A minibinder against dynactin subunit 5

The target is dynactin subunit 5 from Dikarya.

Target sequence: MASSQSGYIITDTGNKVSRKAEILGLRNIVLGGKTIIKPNVQIRGDLVRVSASGGGAISVAIGRYCLLDDGCLIKPPAKPYKGQLSYYPIKIGDHVHIGANTTIEAAQIGSNVIIGKNCIIGKFAIIKDCVRIDDNTHIPAGMVIPPLSLVSARRKGGPKPEDETGRYAGVIHGIGEVVEELPEVTQLLIDAETRDFYTAWKPEQ

Starting binder, 82 residues: DEDLLEDLYDFFWSTLVGLEKVYKEEKDEELFKDLKYLIRKAFKDLEKNIDNKEAKYYIKRYQKLIEIVFDYYEKKFEKDNQ

Computed backbone of the complex, before any changes:
Amino acid sequence: MASSQSGYIITDTGNKVSRKAEILGLRNIVLGGKTIIKPNVQIRGDLVRVSASGGGAISVAIGRYCLLDDGCLIKPPAKPYKGQLSYYPIKIGDHVHIGANTTIEAAQIGSNVIIGKNCIIGKFAIIKDCVRIDDNTHIPAGMVIPPLSLVSARRKGGPKPEDETGRYAGVIHGIGEVVEELPEVTQLLIDAETRDFYTAWKPEQ
Amino acid sequence: DEDLLEDLYDFFWSTLVGLEKVYKEEKDEELFKDLKYLIRKAFKDLEKNIDNKEAKYYIKRYQKLIEIVFDYYEKKFEKDNQ
């Protein structure tokens, strides 16, 4: 009934986090408020730099009015450091919707960004503000997507090795390419859409 | 269905591109007002003539969003006239 109706934890700042989400390293994660985290999302806040100590080390920062849709994976990007893997922070801005089953290993995602479902955002990619990325898109490691970009998935090749674990079975990824410049009003529209989404959102969705 | 929803999105997108062009390239406030009227009428006709519930939901969403866009550009025209 009321206690089980949401299946969500509601924070003081209005974040709504599914009890089925797997949030690791919570002390290293910051949420900006009014952000929705749906079931089966995994946030790897436990993955930190080699020399990081406990407390105060932010691994994943996510702004306000964001959506992490079903099954998203938020994993700090790794690279070798002194003979072992070191993981570096992900910063995600405000008004960001990340579609179902999308994997994020970016260094940075700006504000007012809409990412489709089944996407792979490669290690240390930088997605600037006001970007839309189509479903089934692979953004290669280190790629920088400029502001006001519409990124289309072109049909090409299979997923990266980590995606071969079956997570993307049956999904044909295209390599992301900027195909259009979005209208200057994109910020206003995504701001409005994400605010309205939060206001109207109910757990059974 | 998916084709209808995609067509609605494409229509909405084309209105955004058209309004931006009128402001930036034509700089024609009278043309903008005419387009505003025509776009409003087009969405109203779409809502009236389409019986798919999901499509109606998106049409109403686009109507709300396009009004934000109208306000944005009208303020820019007003500022340009100062």
């Amino acid at each position: 009934m009321a206690s089980s109706q949401s299946g969500y934890i509601i924070t003081d700042t209005g974040n709504k986090v599914s009890r089925k989400a797997e949030i690791l390293g919570l002390r290293n994660i910051v949420l900006g408020g009014k952000t929705i985290i749906k079931p089966n999302v995994q946030i790897r806040g436990d993955l930190v730099r080699v020399s990081a100590s406990g407390g105060g080390a932010i691994s994943v920062a996510i702004g306000r009015y964001c959506l992490l849709d079903d099954g998203c994976l938020i994993k700090p990007p790794a690279k070798p450091y002194k003979g072992q893997l070191s993981y570096y922070p992900i910063k995600i801005g405000d008004h960001v919707h990340i579609g179902a089953n999308t994997t994020i290993e970016a260094a940075q995602i700006g504000s007012n960004v809409i990412i489709g479902k089944n996407c792979i955002i490669g290690k240390f990619a930088i997605i600037k503000d006001c970007v839309r990325i189509d479903d089934n898109t692979h953004i290669p490691a280190g790629m920088v997507i400029p502001p006001l970009s519409l990124v289309s998935a072109r049909r090409k090749g299979g997923p990266k090795p980590e995606d071969e674990t079956g997570r993307y079975a049956g999904v044909i990824h295209g390599i992301g390419e900027v195909v259009e410049e979005l209208p200057e009003v994109t910020q206003l529209l995504i701001d409005a859409e994400t605010r309205d989404f939060y206001t109207a959102w109910k757990p059974e969705q | 269905d998916e084709d209808l929803l995609e067509d609605l999105y494409d229509f909405f997108w084309s209105t955004l591109v058209g309004l931006e062009k009128v402001y930036k390239e034509e700089k024609d406030e009278e043309l903008f007002k005419d387009l505003k009227y025509l776009i409003r009428k087009a969405f109203k006709d779409l809502e009236k003539n389409i019986d798919n519930k999901e499509a109606k939901y998106y049409i109403k969403r686009y109507q709300k969003l396009i009004e934000i866009v109208f306000d944005y550009y009208e303020k820019k025209f007003e500022k340009d006239n100062q």

All the structures and binding effects described here are computed predictions, and none has been measured.

1. W13S+R61S alters two of the binder's helices. W13, on helix 1, packs against L182 and P183 in a target loop, while R61, on helix 3, only grazes target E193. The W13S+R61S variant is predicted to bind less strongly than the starting design, which remains the current lead. The model cannot place the variant reliably on the target. Serine has almost none of tryptophan's nonpolar surface, so lost packing at 13 is a plausible cause, but the two substitutions are not separated.

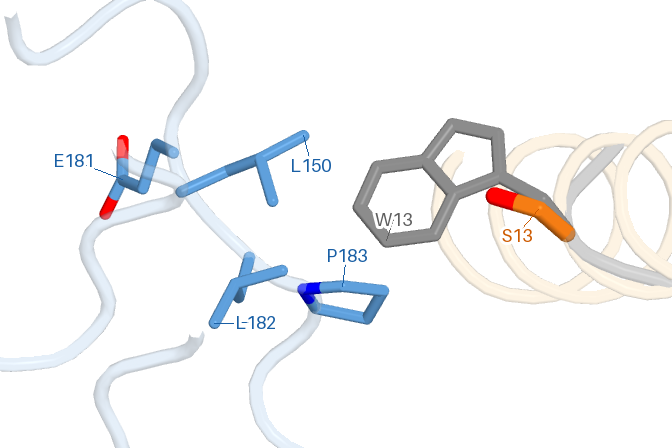
W13S near target L150, E181, L182 and P183, with the variant laid onto the earlier design's pose; in the close-ups the old side chain is gray, the new one orange and the target's residues blue. Only one of the repeated predictions is pictured each time, with dashes for its possible hydrogen bonds; the text follows the consensus of the predictions, so the two can differ.

2. K64R replaces a helix 3 lysine that forms a salt bridge with target D196. The mutant is expected to bind the target about as well as the current lead does, and it is not kept. Arginine makes the same salt bridge, which suggests that either positive side chain serves in this setting.

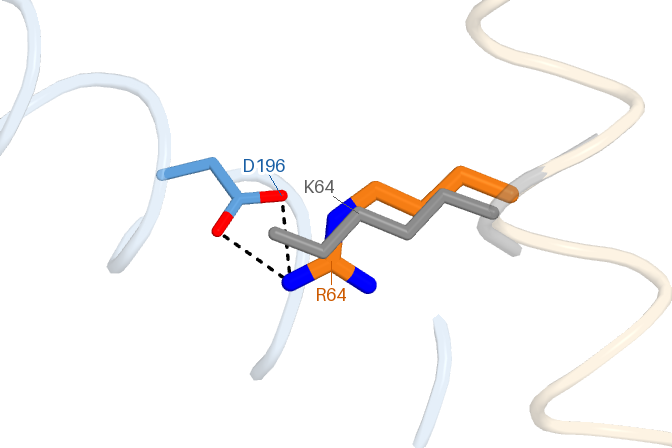
K64R beside target D196.

3. R61K+I68M+V69L falls entirely on helix 3. R61 brushes target E193, I68 lightly touches target L188 and A192, and V69 packs against target V185 and L189. Predicted binding is far down against the current lead, so the set is dropped. No reliable pose emerges. Each substitution conserves charge or hydrophobicity but changes shape, and the larger leucine at 69 may crowd the target helix, although any of the three could be responsible.

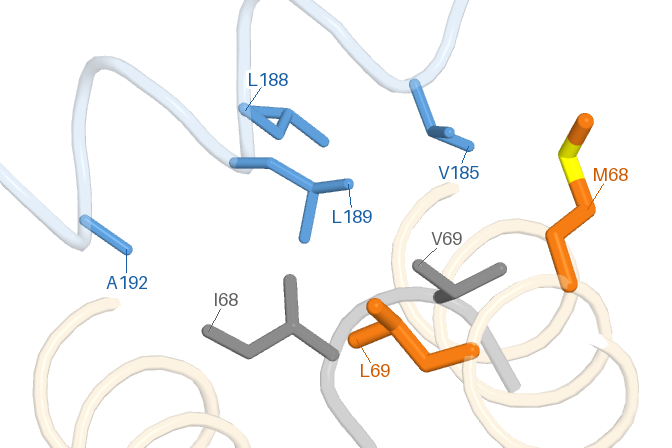
V69L and I68M facing target V185, L188, L189 and A192.

4. F12Y+E20D changes helix 1. F12 packs on target L189. E20 rests on target P183 and hydrogen-bonds to the backbone of E184, which puts it near that residue's own negative charge. Per the model, the pair probably boosts affinity, and the variant becomes the current lead. Y12 only skims L189, while D20 stays on P183 and loses both the hydrogen bond and the close like charge. Elsewhere binder I68 settles onto L189, but W13 leaves P183, and K24 and Y72 lose their salt bridge and packing, respectively, with E184. The shorter acid may relieve repulsion, though its share cannot be told from the tyrosine's.

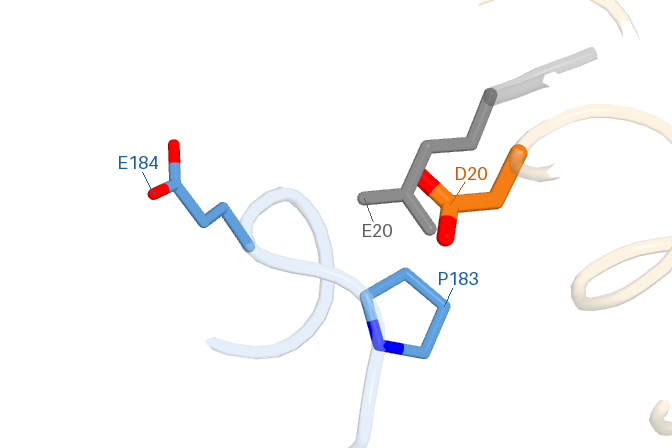
E20D beside target P183 and E184.

5. L16F+L65I replaces two leucines that share target L189. L16, on helix 1, also contacts target P183, and L65, on helix 3, contacts target E193. The predicted consequence is weakened binding, and both leucines stay. F16 retains only L189, whereas I65 keeps its partners and adds A192. Binder Y12 gains a hydrogen bond to E193 and R61 a salt bridge to D196, but I68 comes off L189. A bulky ring or a beta-branched side chain may disturb the fit around L189 by more than the polar gains repay.

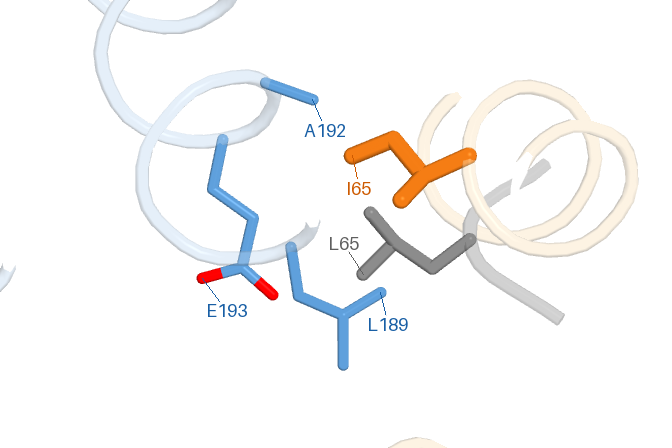
L65I against target L189, A192 and E193.

6. I68K+Y73F acts on helix 3, where I68 packs on target L188 and L189 and Y73 makes glancing contact with target P183 and V185. The expected effect is that binding gets much weaker, and neither substitution is carried forward. F73 packs on V185, but K68 hardly reaches L188 and no longer meets L189. On helix 1, W13 regains P183, L16 loses it, and D20 hydrogen-bonds to the backbone of target E184, close to its charge. Putting a charged group over two leucines seems the likeliest cost, though the hydroxyl lost at 73 may also matter.

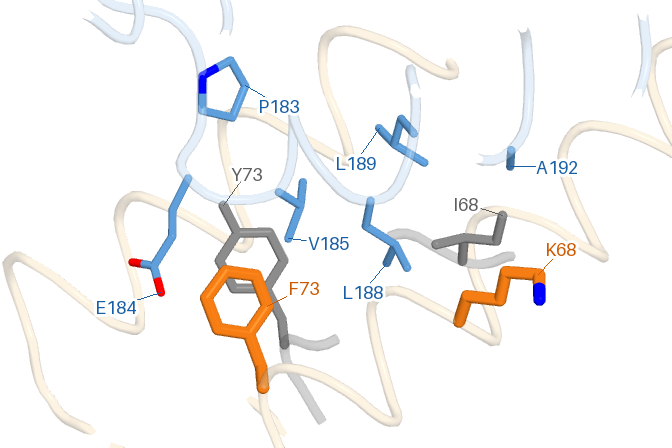
I68K and Y73F with target P183, E184, V185, L188, L189 and A192.

7. L65Y+I68E replaces neighbours on one face of helix 3, with L65 lying on target L189 and E193 and I68 on target L188 and L189. As modelled, this variant binds far less strongly than the current lead and is set aside. Y65 adds packing on A192 and a hydrogen bond to D196, but E68 merely brushes L188. Binder W13 picks up R132 and P183, and K24 picks up E184, while L16 loses P183 and Y72 loses L188. Both charges have now fared badly at 68, each with a companion substitution, which suggests that this patch prefers a hydrocarbon.

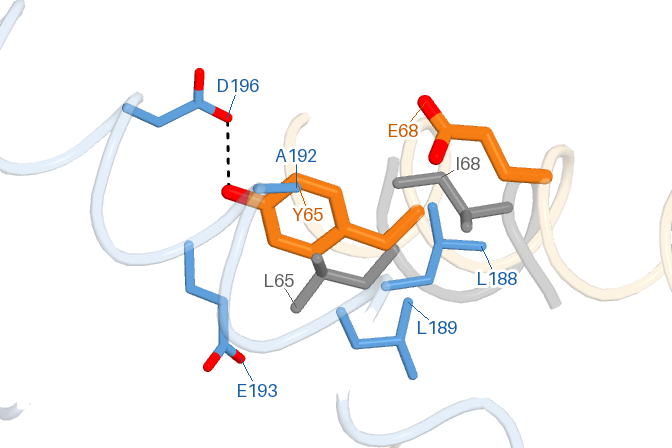
L65Y and I68E with target L188, L189, A192, E193 and D196.

8. Y9F removes the hydroxyl from a helix 1 tyrosine that has no persistent contact with the target. The mutant is expected to bind less avidly than the current lead, so tyrosine stays. F9 makes no persistent contact either, and the contacts leave this result unexplained.

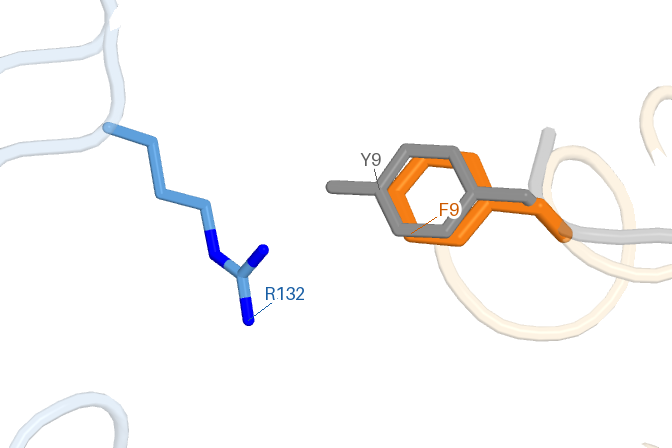
Y9F near target R132.

9. V17F enlarges a helix 1 valine that makes no lasting contact with the target. Predicted binding goes up, and this variant becomes the current lead. F17 lies across target E180, L182 and P183, where a strand runs into a loop, and binder W13 gains packing on target R132. As a single substitution it is easy to read: the ring probably covers nonpolar surface that valine is too short to reach.

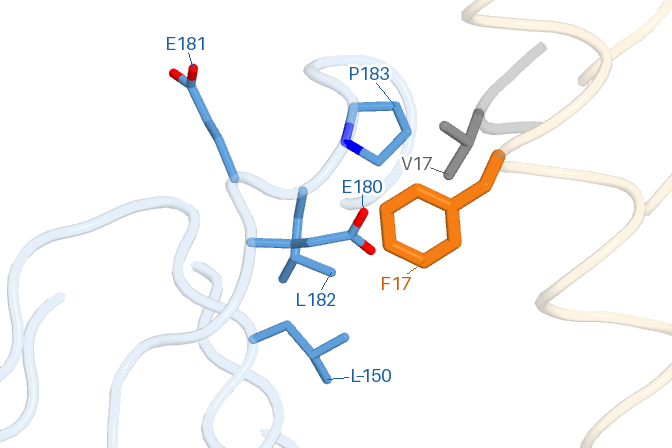
V17F with target L150, E180, E181, L182 and P183.

10. K64R+V69A returns to helix 3. In the current lead K64 only just reaches target D196, and V69 packs on target L189. Per the model, the pair probably raises affinity, and both substitutions are kept. R64 packs against D196 and forms a salt bridge with it. A69 touches V185 and L189 only lightly, and binder L16 gains contact with V185. Arginine may restore a bridge that lysine no longer makes, while alanine may let the helices sit closer to the target. K64R alone was neutral in an earlier background, so the credit remains uncertain.

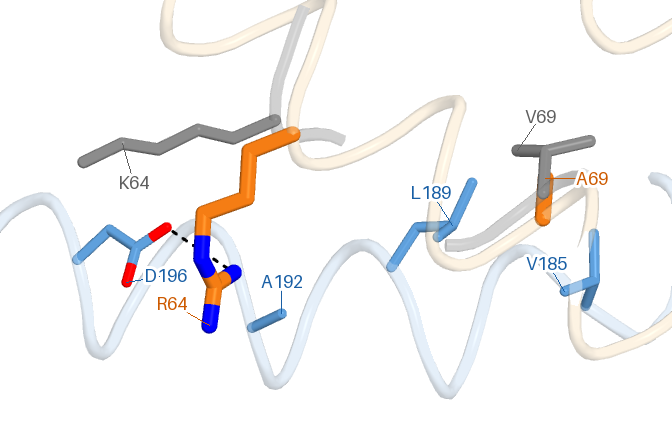
K64R and V69A with target V185, L189, A192 and D196.

11. F17Q+D20K+I68H spans helices 1 and 3. F17 covers target L150, E180, L182 and P183, D20 rests on P183, and I68 packs on L189. The predicted consequence is greatly weakened binding, and the current lead stands. The model finds no dependable arrangement for the complex. Two hydrophobic contact residues turn polar while a charge is reversed, so lost nonpolar packing is a reasonable guess, without singling out one position.

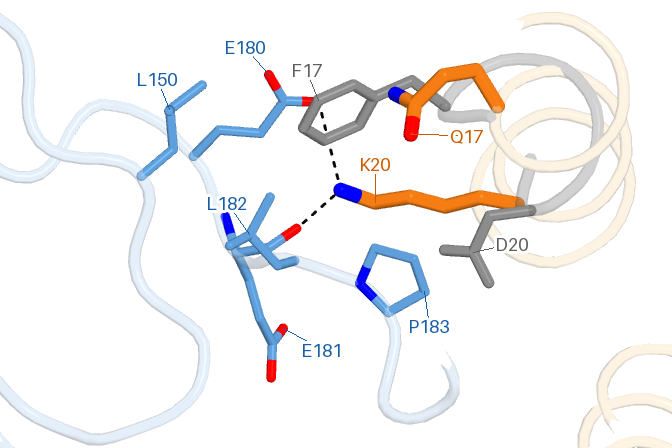
F17Q and D20K with target L150, E180, E181, L182 and P183.

12. F17I+D20M puts aliphatic side chains in place of the ring on target L150, E180, L182 and P183 and the aspartate on P183. The predicted effect is that binding gets much weaker, and the pair is discarded. I17 holds E180 and P183 but misses L150 and L182, and M20 stays on P183. Binder L16 loses P183 and V185, and Y73 loses V185. New salt bridges from binder K21 to target E180 and from K24 to E181 apparently do not compensate. Hydrophobicity alone may not suffice at 17, although methionine could share the blame.

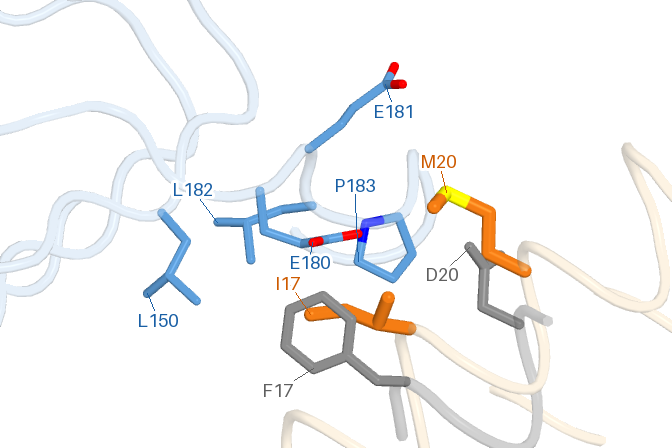
F17I and D20M with target L150, E180, E181, L182 and P183.

13. L16V+G18E+E25K lies along helix 1. L16 packs on target P183, V185 and L189, while G18 and E25 have no regular target partner. This variant is predicted to bind more strongly and takes over as the current lead. V16 keeps only L189, and neither E18 nor K25 engages the target. Binder Y9 now packs on target E193 and hydrogen-bonds to it, a use for the hydroxyl removed in variant 8. F17 loses L150, and binder E6 comes near the like charge of target D135. Valine may let the helix reseat, and replacing glycine may stabilize it, but the contacts do not settle which matters.

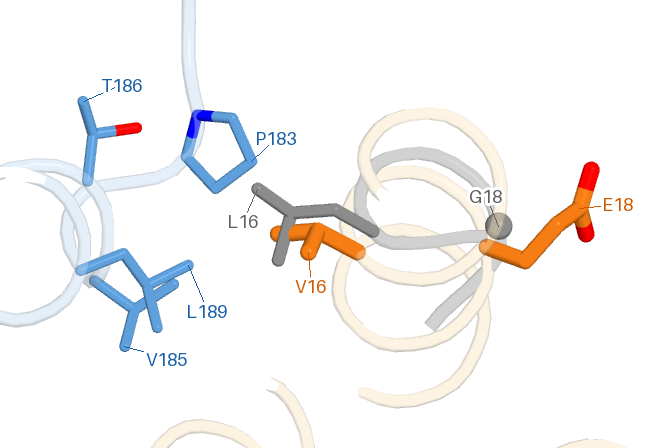
L16V and G18E with target P183, V185, T186 and L189.

14. A69Y puts a large aromatic on helix 3 where alanine just touches target V185 and L189. The mutant is expected to bind far less avidly than the current lead, and alanine is retained. Y69 packs on V185, but binder W13 loses T186 and Y72 loses L188. The gains include a salt bridge from binder D10 to target R132, F17 packing on L150 and a hydrogen bond from Y72 to E184. The ring probably wedges the interface out of its preferred fit, consistent with the earlier leucine and alanine variants at 69.

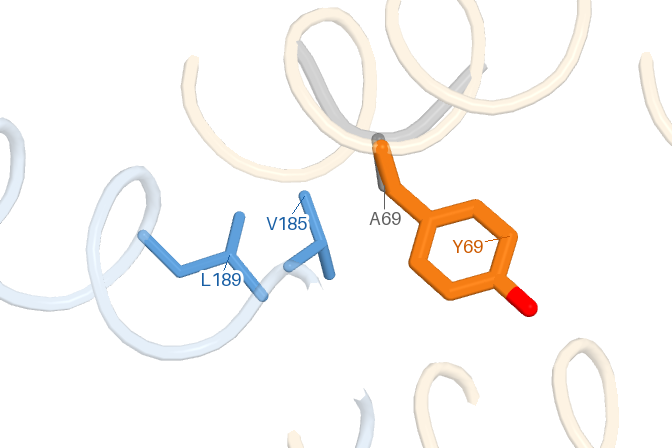
A69Y facing target V185 and L189.

15. L38E introduces a charge on helix 2, at a leucine with no sustained target contact. Predicted binding is essentially flat, and the current lead is unchanged. E38 likewise stays clear of the target, which probably explains the indifference.

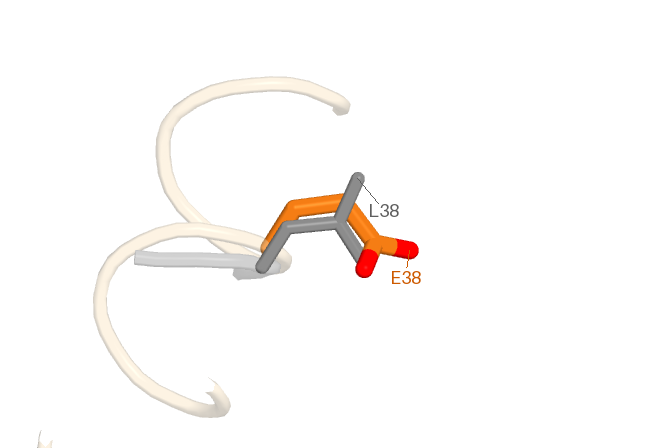
L38E, with no target residue close enough to be drawn.

The best design overall is variant 13, which carries F12Y+L16V+V17F+G18E+E20D+E25K+K64R+V69A. Its interface is modelled with confidence, and it is predicted to bind far better than the starting design.

Final binder: DEDLLEDLYDFYWSTVFELDKVYKKEKDEELFKDLKYLIRKAFKDLEKNIDNKEAKYYIKRYQRLIEIAFDYYEKKFEKDNQ

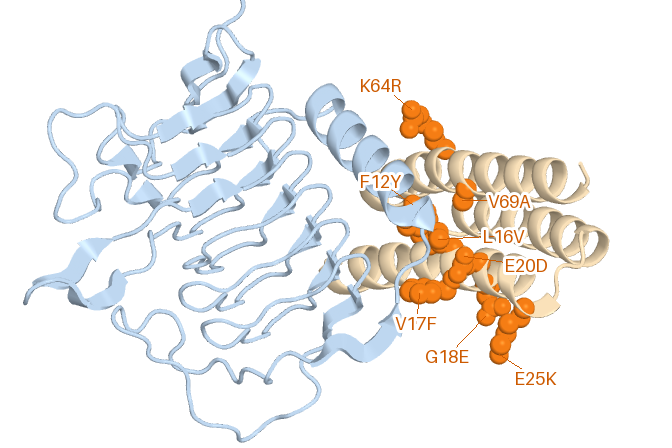
The whole final complex, with the target pale blue, the binder pale orange and the side chains that differ from the start as orange spheres.

The predictions favor a binder that lays helices 1 and 3 over the target's nonpolar helical face at V185, L188, L189 and A192 and the preceding L182–P183 loop. Large aromatics suit binder positions 13 and 17, with W13 on target R132, T186 and L189 and F17 on E180, L182 and P183. The evidence is cleanest for F17. Aliphatic side chains suit the centre, with V16 and I68 on target L189 and L65 on A192 and E193, while position 69 does best small. Binder Y72 and Y73 cover target V185, and Y72 also reaches L188.

Around the rim, the favored design keeps a short acid at 20 on target P183, tyrosine at 9 to hydrogen-bond with E193, and arginines at 61 and 64 to engage the backbone and charge of D196. Binder E6 also pairs with target K117, though that position is never varied.

The predictions argue against bulk at 69 and against removing the hydroxyl at 9. Less directly, since these come in combinations, they disfavor polar or charged residues at 68, losing the ring at 13 or 17, and a ring at 16 or 65. Added salt bridges and hydrogen bonds repeatedly fail to rescue variants whose nonpolar packing is disturbed, so the fit over the target's helix and loop appears to come first.